The starting design is an 80-residue helical minibinder set against the flagellar basal body rod protein FlgB from Clostridia. Every structure and binding effect here is a computed estimate that only experiments could confirm.

Target sequence: MTNSSIDILSKMMTASTIRHKVHSNNIANINTPNYKRQIVSFEEELRKAVSTNKDTLPLKITNNRHIGSSLNIEPTVLEDKTTSMRTDNNNVDLDLELALLAENTIKFNVLTQSLSQQFGLLRSAIRGGR

Starting binder sequence: SEYIKDLLKVFANIVFVRYIGGGNEEILDKILEQVKELTEEMADSPQGKKILELIEIYQNGDPDEVFEEVYEKIMELLNQ

Predicted starting complex, target first:
Amino acid sequence: MTNSSIDILSKMMTASTIRHKVHSNNIANINTPNYKRQIVSFEEELRKAVSTNKDTLPLKITNNRHIGSSLNIEPTVLEDKTTSMRTDNNNVDLDLELALLAENTIKFNVLTQSLSQQFGLLRSAIRGGR
Amino acid sequence: SEYIKDLLKVFANIVFVRYIGGGNEEILDKILEQVKELTEEMADSPQGKKILELIEIYQNGDPDEVFEEVYEKIMELLNQ
């Protein structure tokens, strides 16, 4: 019952970390001609995604599989192929990417605080059951 | 018990997050210590003892060097 909350929060923490990396990579490619920004898909699209642009993720372990989650909700990095008015065909919007990084940092902090709170509840349940 | 599996999932996520180079390392260390303490309070089982062994291996090693061994063993325990 409450154990699903701990698992979900830790998965959201992982997704937040992947988002941070993806948006940082987009910013690092602000001057790369023809670069198309990456985004993280987490929900229904992720469960049904057959193809992902794995070449843009700095993952060294299992390149052909999502790394384990018991709830079958796994983040996937996708390319946003929206056209750009930039002459170099790069569609990165620096202000947008920075705003998404800031939002994501706040989400990560909230998730870790929530997880610590759930550990406190679990600890109380263990000690009360003795 | 059912909570042991959730703690193992959190451990897997910490190991993965640390490997991809994200997250605040101090926060991740604090969360892992909480996982370890909670597992110790429930560690009358062979599963709990195995999880504690893996946490010790991970904490005493270089995260990049021990990642594949630790993560694969966590996934094996989760899939049993």

The binder leans on the target with its first two helices. Helix 1 follows the target's N-terminal helix, where binder K9 forms a salt bridge with target D7, binder N13 hydrogen-bonds to target S10 and T14, and binder F16, V17 and I20 cover target T14, T17 and I18. Helix 2 follows the target's C-terminal helix, where binder I31, Q34, V35 and L38 gather around target F119 and binder E41 pairs with target R127.

Each trial makes one or more mutations in the template, meaning the best design so far, and is judged against it.

## Trial 1: Y71F

Q: Would Y71F hurt the binder's predicted grip on the target?

A: Yes, it is expected to weaken binding, so the template stays. Binder Y71, on helix 4, has no lasting contact with the target. Without the hydroxyl, F71 settles against target loop residues I67, S70 and L71, and binder M75 also reaches S70. These added contacts do not explain the setback.

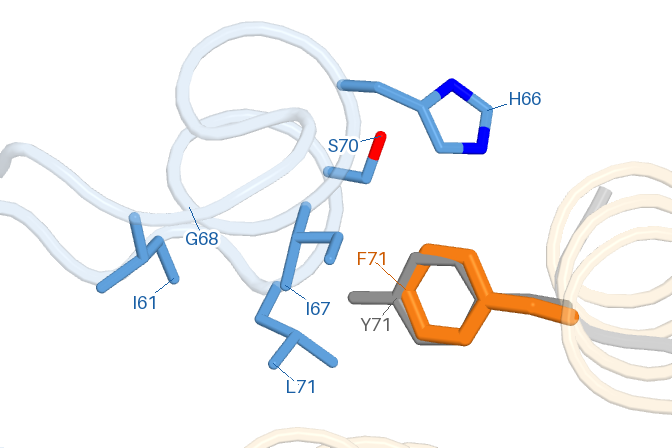
The Y71F site near target I67, S70 and L71, with the old side chain in gray, the new one in orange and target residues in blue. The close-ups each come from a single predicted structure, whose polar contacts are dashed; some don't hold up in repeat predictions, and the text doesn't count them.

## Trial 2: K9Y and Q34S

Q: Would you keep the K9Y and Q34S variant or drop it?

A: Drop it; predicted binding suffers badly. In the template, binder K9 pairs with target D7 and binder Q34 lies against target F119. Tyrosine removes the charge, serine shortens the reach, and the variant cannot be placed reliably on the target. Both interface helices change at once, so neither mutation can take the blame alone.

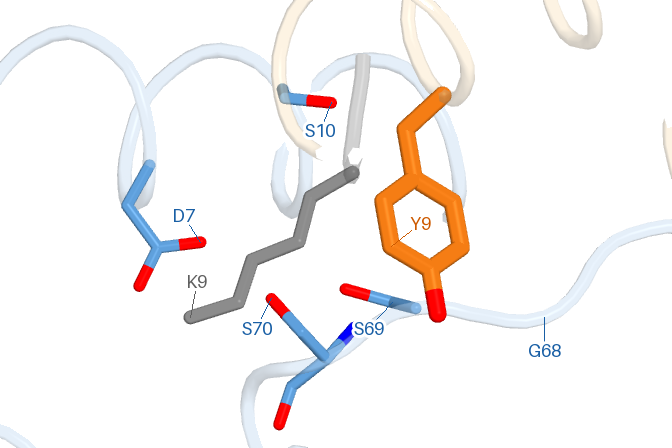
The K9Y site with target D7, S10 and G68 to S70.

## Trial 3: V17A

Q: Is V17A predicted to strengthen or weaken binding?

A: It is predicted to strengthen it, and V17A enters the template. Binder V17, on helix 1, touches target T14 and T17. The smaller alanine keeps only T17, while the backbone of binder G21 gains a hydrogen bond to target H20. Trimming the branched side chain may let this end of the helix sit closer, and alanine also suits a helix better than valine does.

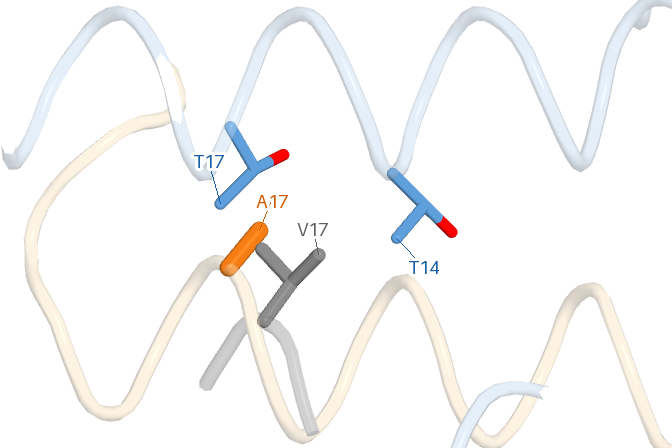
The V17A site beside target T14 and T17.

## Trial 4: L38K

Q: Frankly, is L38K bad news for binding?

A: Yes, predicted binding falls sharply, and the mutation is discarded. Binder L38, on helix 2, nestles among target F119, L122 and R123. With lysine there, no dependable binding arrangement emerges. A positive charge is probably unwelcome on a greasy patch bordered by arginine.

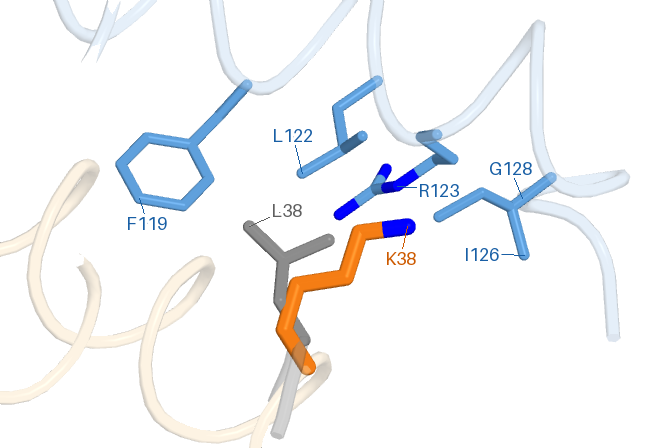
The L38K site with target F119, L122, R123 and I126.

## Trial 5: L38E

Q: Up, down or flat: where does predicted binding go after L38E?

A: Down, a long way, so leucine stays. Binder E38 still touches target F119 and forms salt bridges with R123 and R127, but gives up leucine's contact with L122. The binder shifts, and its F16, I20 and G21 lose their links to target I18, K21 and H20, respectively. Both charges fare poorly here, which suggests that nonpolar packing matters more than pairing with the arginines.

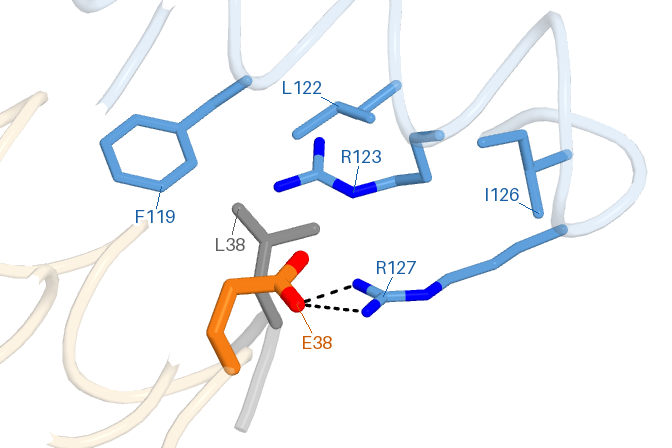
The L38E site with target F119, L122, R123 and R127.

## Trial 6: M42F and Y71F

Q: Does M42F with Y71F improve binding, or is the pair a liability?

A: It is a predicted liability and is set aside. On helix 2, binder F42 rests on target I126 just as methionine does. Binder F71 trades tyrosine's faint brush with target S70 and L71 for contact with I67. Binder E41 gains target I126 and a salt bridge to R130, while binder L7 loses target F119. Y71F is also unfavorable alone in trial 1, so the effect of M42F remains unclear.

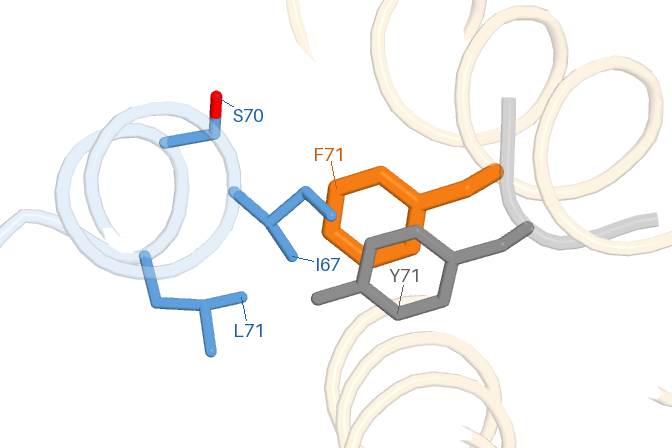
The Y71F site beside target I67, S70 and L71.

## Trial 7: E41L

Q: Would E41L loosen the binder's hold on the target?

A: No, predicted binding holds about steady, and the template is unchanged. Binder E41, late in helix 2, forms a salt bridge with target R127. Leucine gives that up and only grazes R123, I126 and R127. The bridge seems dispensable, as ion pairs at the watery rim of an interface often are.

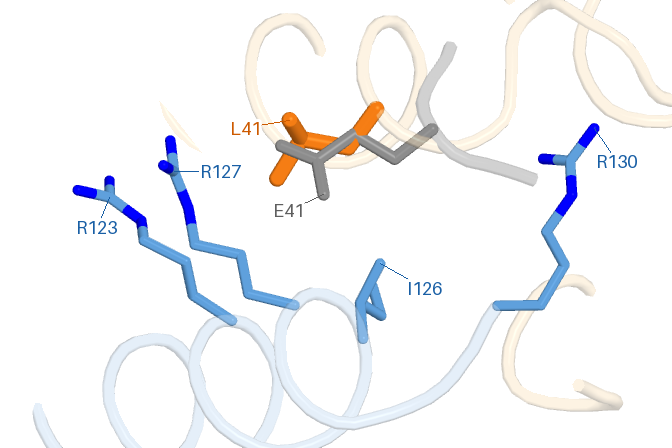
The E41L site near target R123, I126 and R127.

## Trial 8: Q34A and E41Y

Q: Is the Q34A and E41Y variant one to keep or to drop?

A: Drop it; binding is predicted to be far weaker. In the current template, binder Q34 hydrogen-bonds to target S116 and lies against S116 and F119, while binder E41 pairs with target R127. Neither replacement can reproduce those polar links, and the variant's position on the target becomes uncertain. Trial 7 points suspicion toward Q34A, although tyrosine at 41 is untested alone.

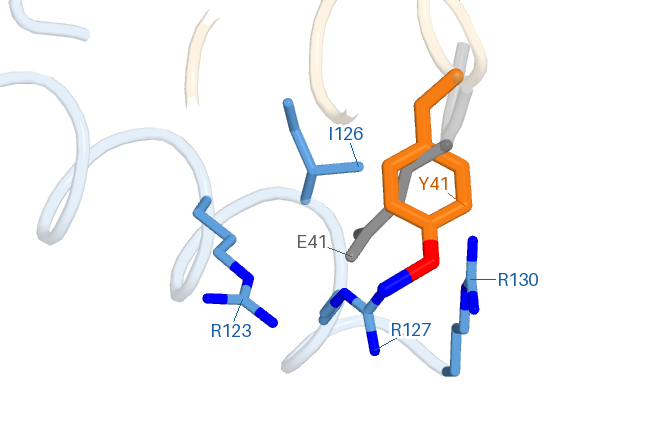
The E41Y site with target R123, I126, R127 and R130.

## Trial 9: Q34H and E41L

Q: Are Q34H and E41L together predicted to strengthen or weaken binding?

A: They are predicted to weaken it greatly, and neither is kept. The template uses binder Q34 to hold target S116 and F119, and binder E41 to reach target R127; the variant finds no trustworthy fit. Because E41L alone is neutral, Q34H is the likely cause. Histidine can form hydrogen bonds, but its rigid ring may not match the reach of glutamine's flexible amide.

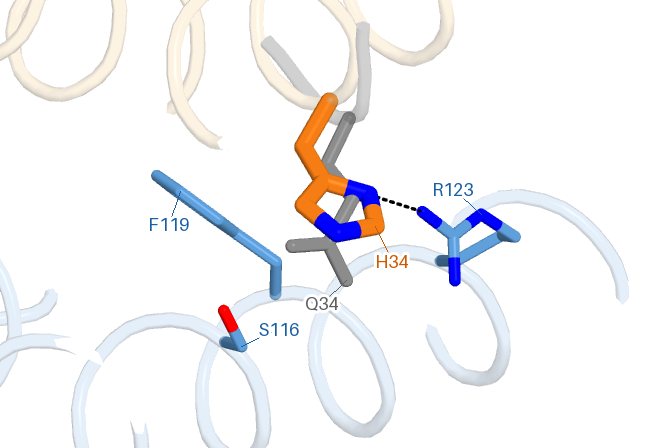
The Q34H site with target S116, F119 and R123.

## Trial 10: F16M

Q: Is F16M bad news for binding?

A: No, the prediction is roughly neutral, and the template keeps F16. On helix 1, binder F16 covers target T17 and I18, whereas methionine touches T14. Binder N13 and G22 gain backbone hydrogen bonds to target T14 and H20, and binder I20 picks up target I18. Meanwhile binder D6, L7 and V10 lose target I6, F119 and L115, respectively. The gains and losses appear to cancel.

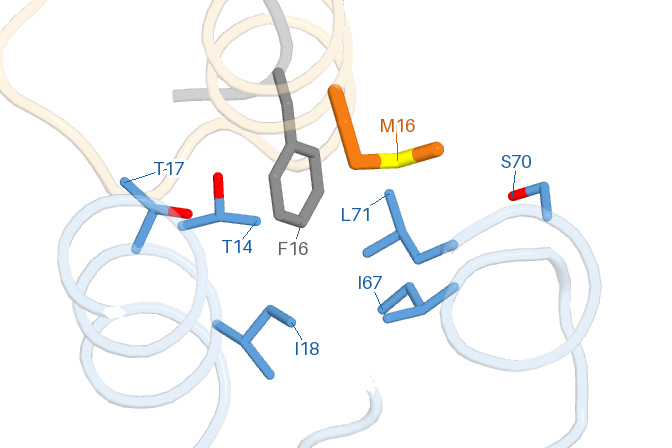
The F16M site near target T14, T17 and I18.

## Trial 11: N13S and L28Y

Q: After N13S and L28Y, is predicted binding up, down or flat?

A: About flat, so the template stands. Binder S13 keeps asparagine's hydrogen bonds to target T14 and the backbone of S10, though it loses the bond to the S10 side chain and the packing against M13 and T14. On helix 2, binder Y28 meets target F108 as leucine does. The binder shifts, loosening from target H20 and K21. Each replacement preserves part of the old role, which may explain the tolerance.

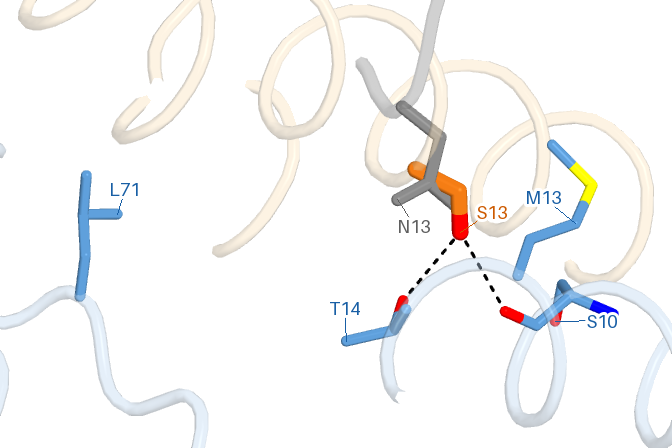
The N13S site with target S10, M13 and T14.

## Trial 12: E2S and L38I

Q: Do E2S and L38I improve binding, or are they a liability?

A: They are a liability in the prediction and are not carried forward. Binder position 2, in the opening loop, only skims the target, at T2 before and N3 after. Binder I38 reaches the same target F119, L122 and R123 as leucine, but the binder moves and its G21 loses the hydrogen bond to target H20. Isoleucine branches closer to the backbone and may sit differently, though E2S could contribute.

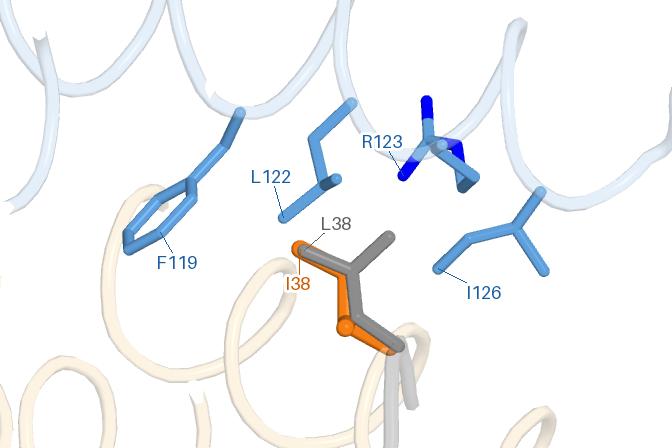
The L38I site among target F119, L122 and R123.

## Trial 13: E2A and L38V

Q: Would E2A with L38V hurt the binder's grip?

A: Yes, modelled binding weakens, so the template stays. Binder position 2 again merely trades a brush with target T2 for one with N3. The shorter binder V38 retains target L122 and R123 but misses F119. Farther away, binder I20, G21 and L28 lose target K21, H20 and F108, respectively. Position 38 seems to want leucine's length and shape, although neither branched replacement is tested alone.

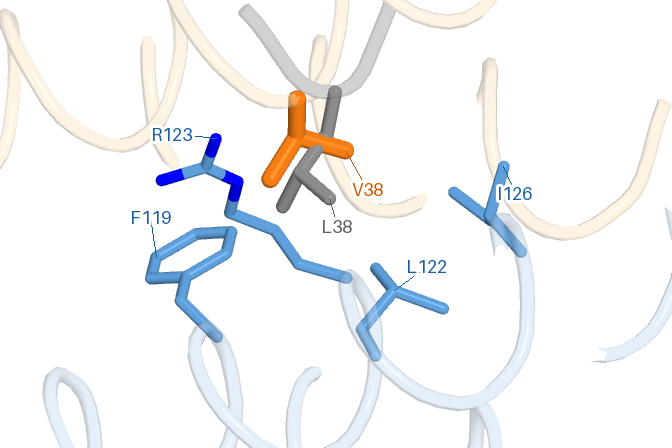
The L38V site near target F119, L122 and R123.

## Trial 14: V10A and I31L

Q: Would you keep or drop the variant with V10A and I31L?

A: Keep it; predicted binding improves, and both mutations join the template. On helix 1, binder A10 stays on target F119 but releases L115. On helix 2, binder I31 touches only target S116, whereas leucine spreads across T112, L115, S116 and F119.

The binder shifts, bringing its L28 onto target M13 and its N13 onto target P58, with a new backbone hydrogen bond to T14. Links to target I6, T17 and the S10 backbone are lost. Alanine may make room for leucine, but the credit belongs to the pair.

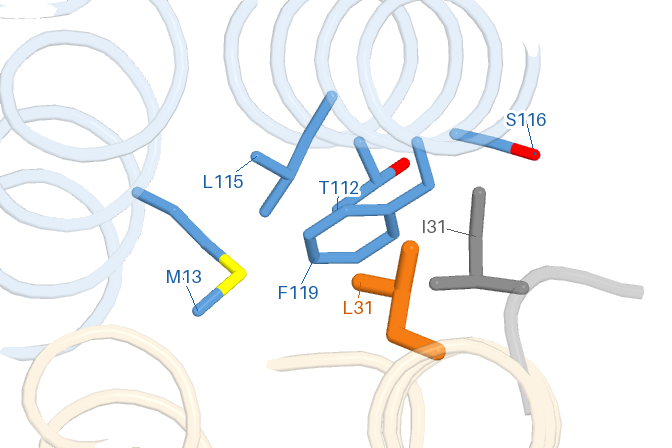
The I31L site with target T112, L115, S116 and F119.

## Trial 15: K9F and G22T

Q: Should K9F with G22T strengthen or weaken binding?

A: The pair is predicted to strengthen it, and both mutations enter the template. Binder K9 forms salt bridges with target D7 and D55. Phenylalanine gives these up to lie between target S10 and K11 on the helix and K54 and L57 on the loop. In the turn after helix 1, binder G22 hardly reaches the target, while threonine fits against T17, H20 and F108.

Binder D6 regains target I6 and pairs with K54. Binder N13 recovers its bond to the target S10 backbone but loses P58 and the backbone bond to T14, and binder F16 leaves T14. Better packing plausibly outweighs the lost ion pairs, though the two mutations' shares are unknown.

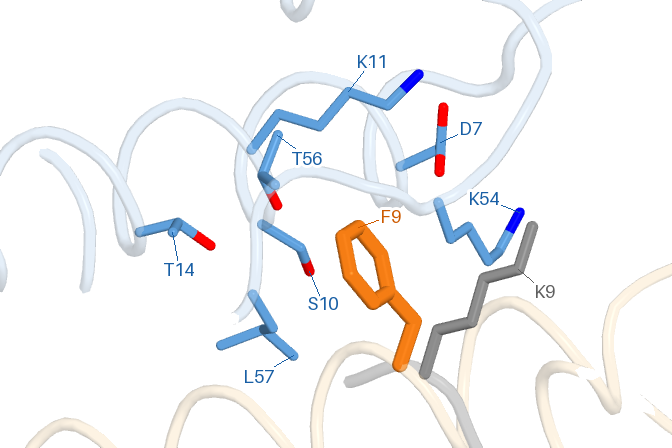
The K9F site with target D7, S10, K11, K54 and L57.

## Trial 16: N13V and E68D

Q: Do N13V and E68D spell bad news for binding?

A: Yes, predicted binding drops steeply, and both are discarded. Binder N13 hydrogen-bonds to target S10 and T14. Valine's side chain cannot do this, and it lies against target M13, T112 and L115 as the binder shifts. On helix 4, shortening binder E68 to aspartate breaks its salt bridge with target R65. Binder D6 loses target S4 and K54, and binder F9 also loses K54, while binder Y3 gains target I126. The earlier tolerance of serine at 13 hints that polarity matters there, but either mutation could be responsible.

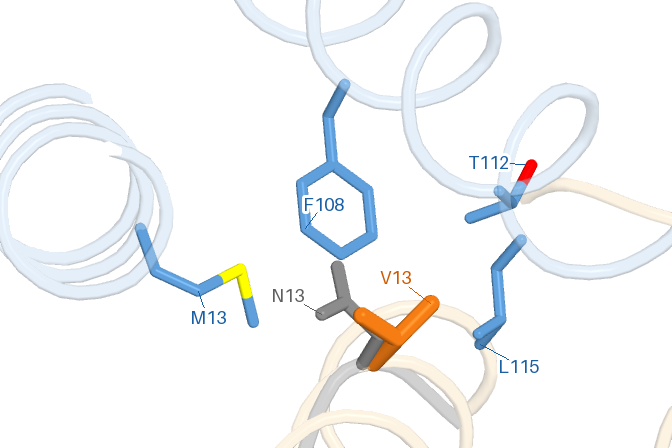
The N13V site with target M13, T112 and L115, with the old binder laid onto the new pose.

## Trial 17: Y19H and G21M

Q: Up, down or flat: what is predicted for Y19H with G21M?

A: Down, so the template is unchanged. Binder Y19, late in helix 1, leans on target I61 and R65, and the smaller histidine keeps no stable contact. In the following turn, binder G21 just brushes target H20, whereas methionine reaches T17, H20 and F108. Binder N24 and I27 gain target F108 and T112, but binder D6 and F9 lose target K54, and binder N13 loses its bond to the S10 backbone. A looser hold on the target's loop may outweigh the gains, though the mutations are not separated.

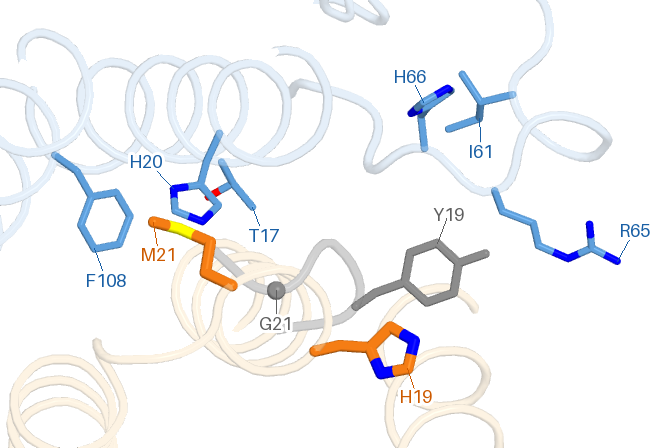
The G21M and Y19H sites with target T17, H20, I61, R65 and F108.

## The resulting design

The best design overall comes from trial 15 and carries K9F, V10A, V17A, G22T and I31L. It is predicted to bind far better than the starting design, and its interface is modelled with confidence.

Final binder sequence: SEYIKDLLFAFANIVFARYIGTGNEEILDKLLEQVKELTEEMADSPQGKKILELIEIYQNGDPDEVFEEVYEKIMELLNQ

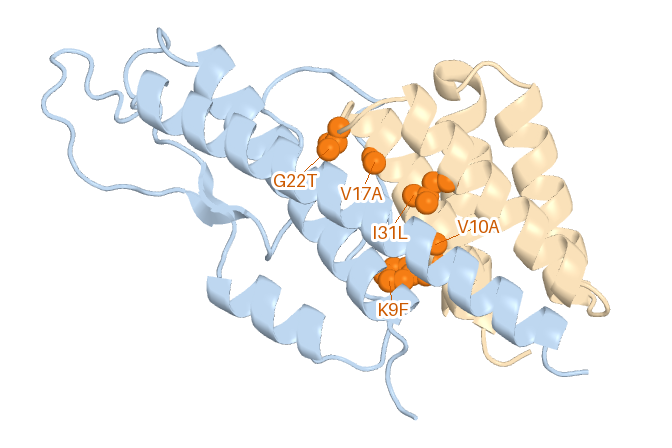
The whole final complex, with the target in pale blue, the binder in pale orange and the side chains that differ from the start as orange spheres.

## What this target wants

The predictions favor nonpolar cover around target F119, supplied by binder L31, V35 and L38. Leucine at 38 has the clearest support, with glutamine at 34 close by to hydrogen-bond to target S116. They also favor alanine at binder 17 and, as pairs, alanine at 10 with leucine at 31, and phenylalanine at 9 with threonine at 22.

Binder 13 appears to need a polar side chain for target S10 and T14. Binder F9, Y19, E68 and Y71 hold the target's loop, with Y71 hydrogen-bonding to the backbone of P58 in the final model. There is some freedom at binder 16, which accepts methionine, and at 41, which accepts leucine.

The predictions argue against a charge at binder 38 and against phenylalanine at 71. With less certainty, since these mutations come in pairs, they discourage isoleucine or valine at 38, replacing Q34, valine at 13, aspartate at 68, and histidine at 19 with methionine at 21. Overall, they favor well-fitted packing and a few well-placed hydrogen bonds over extra salt bridges.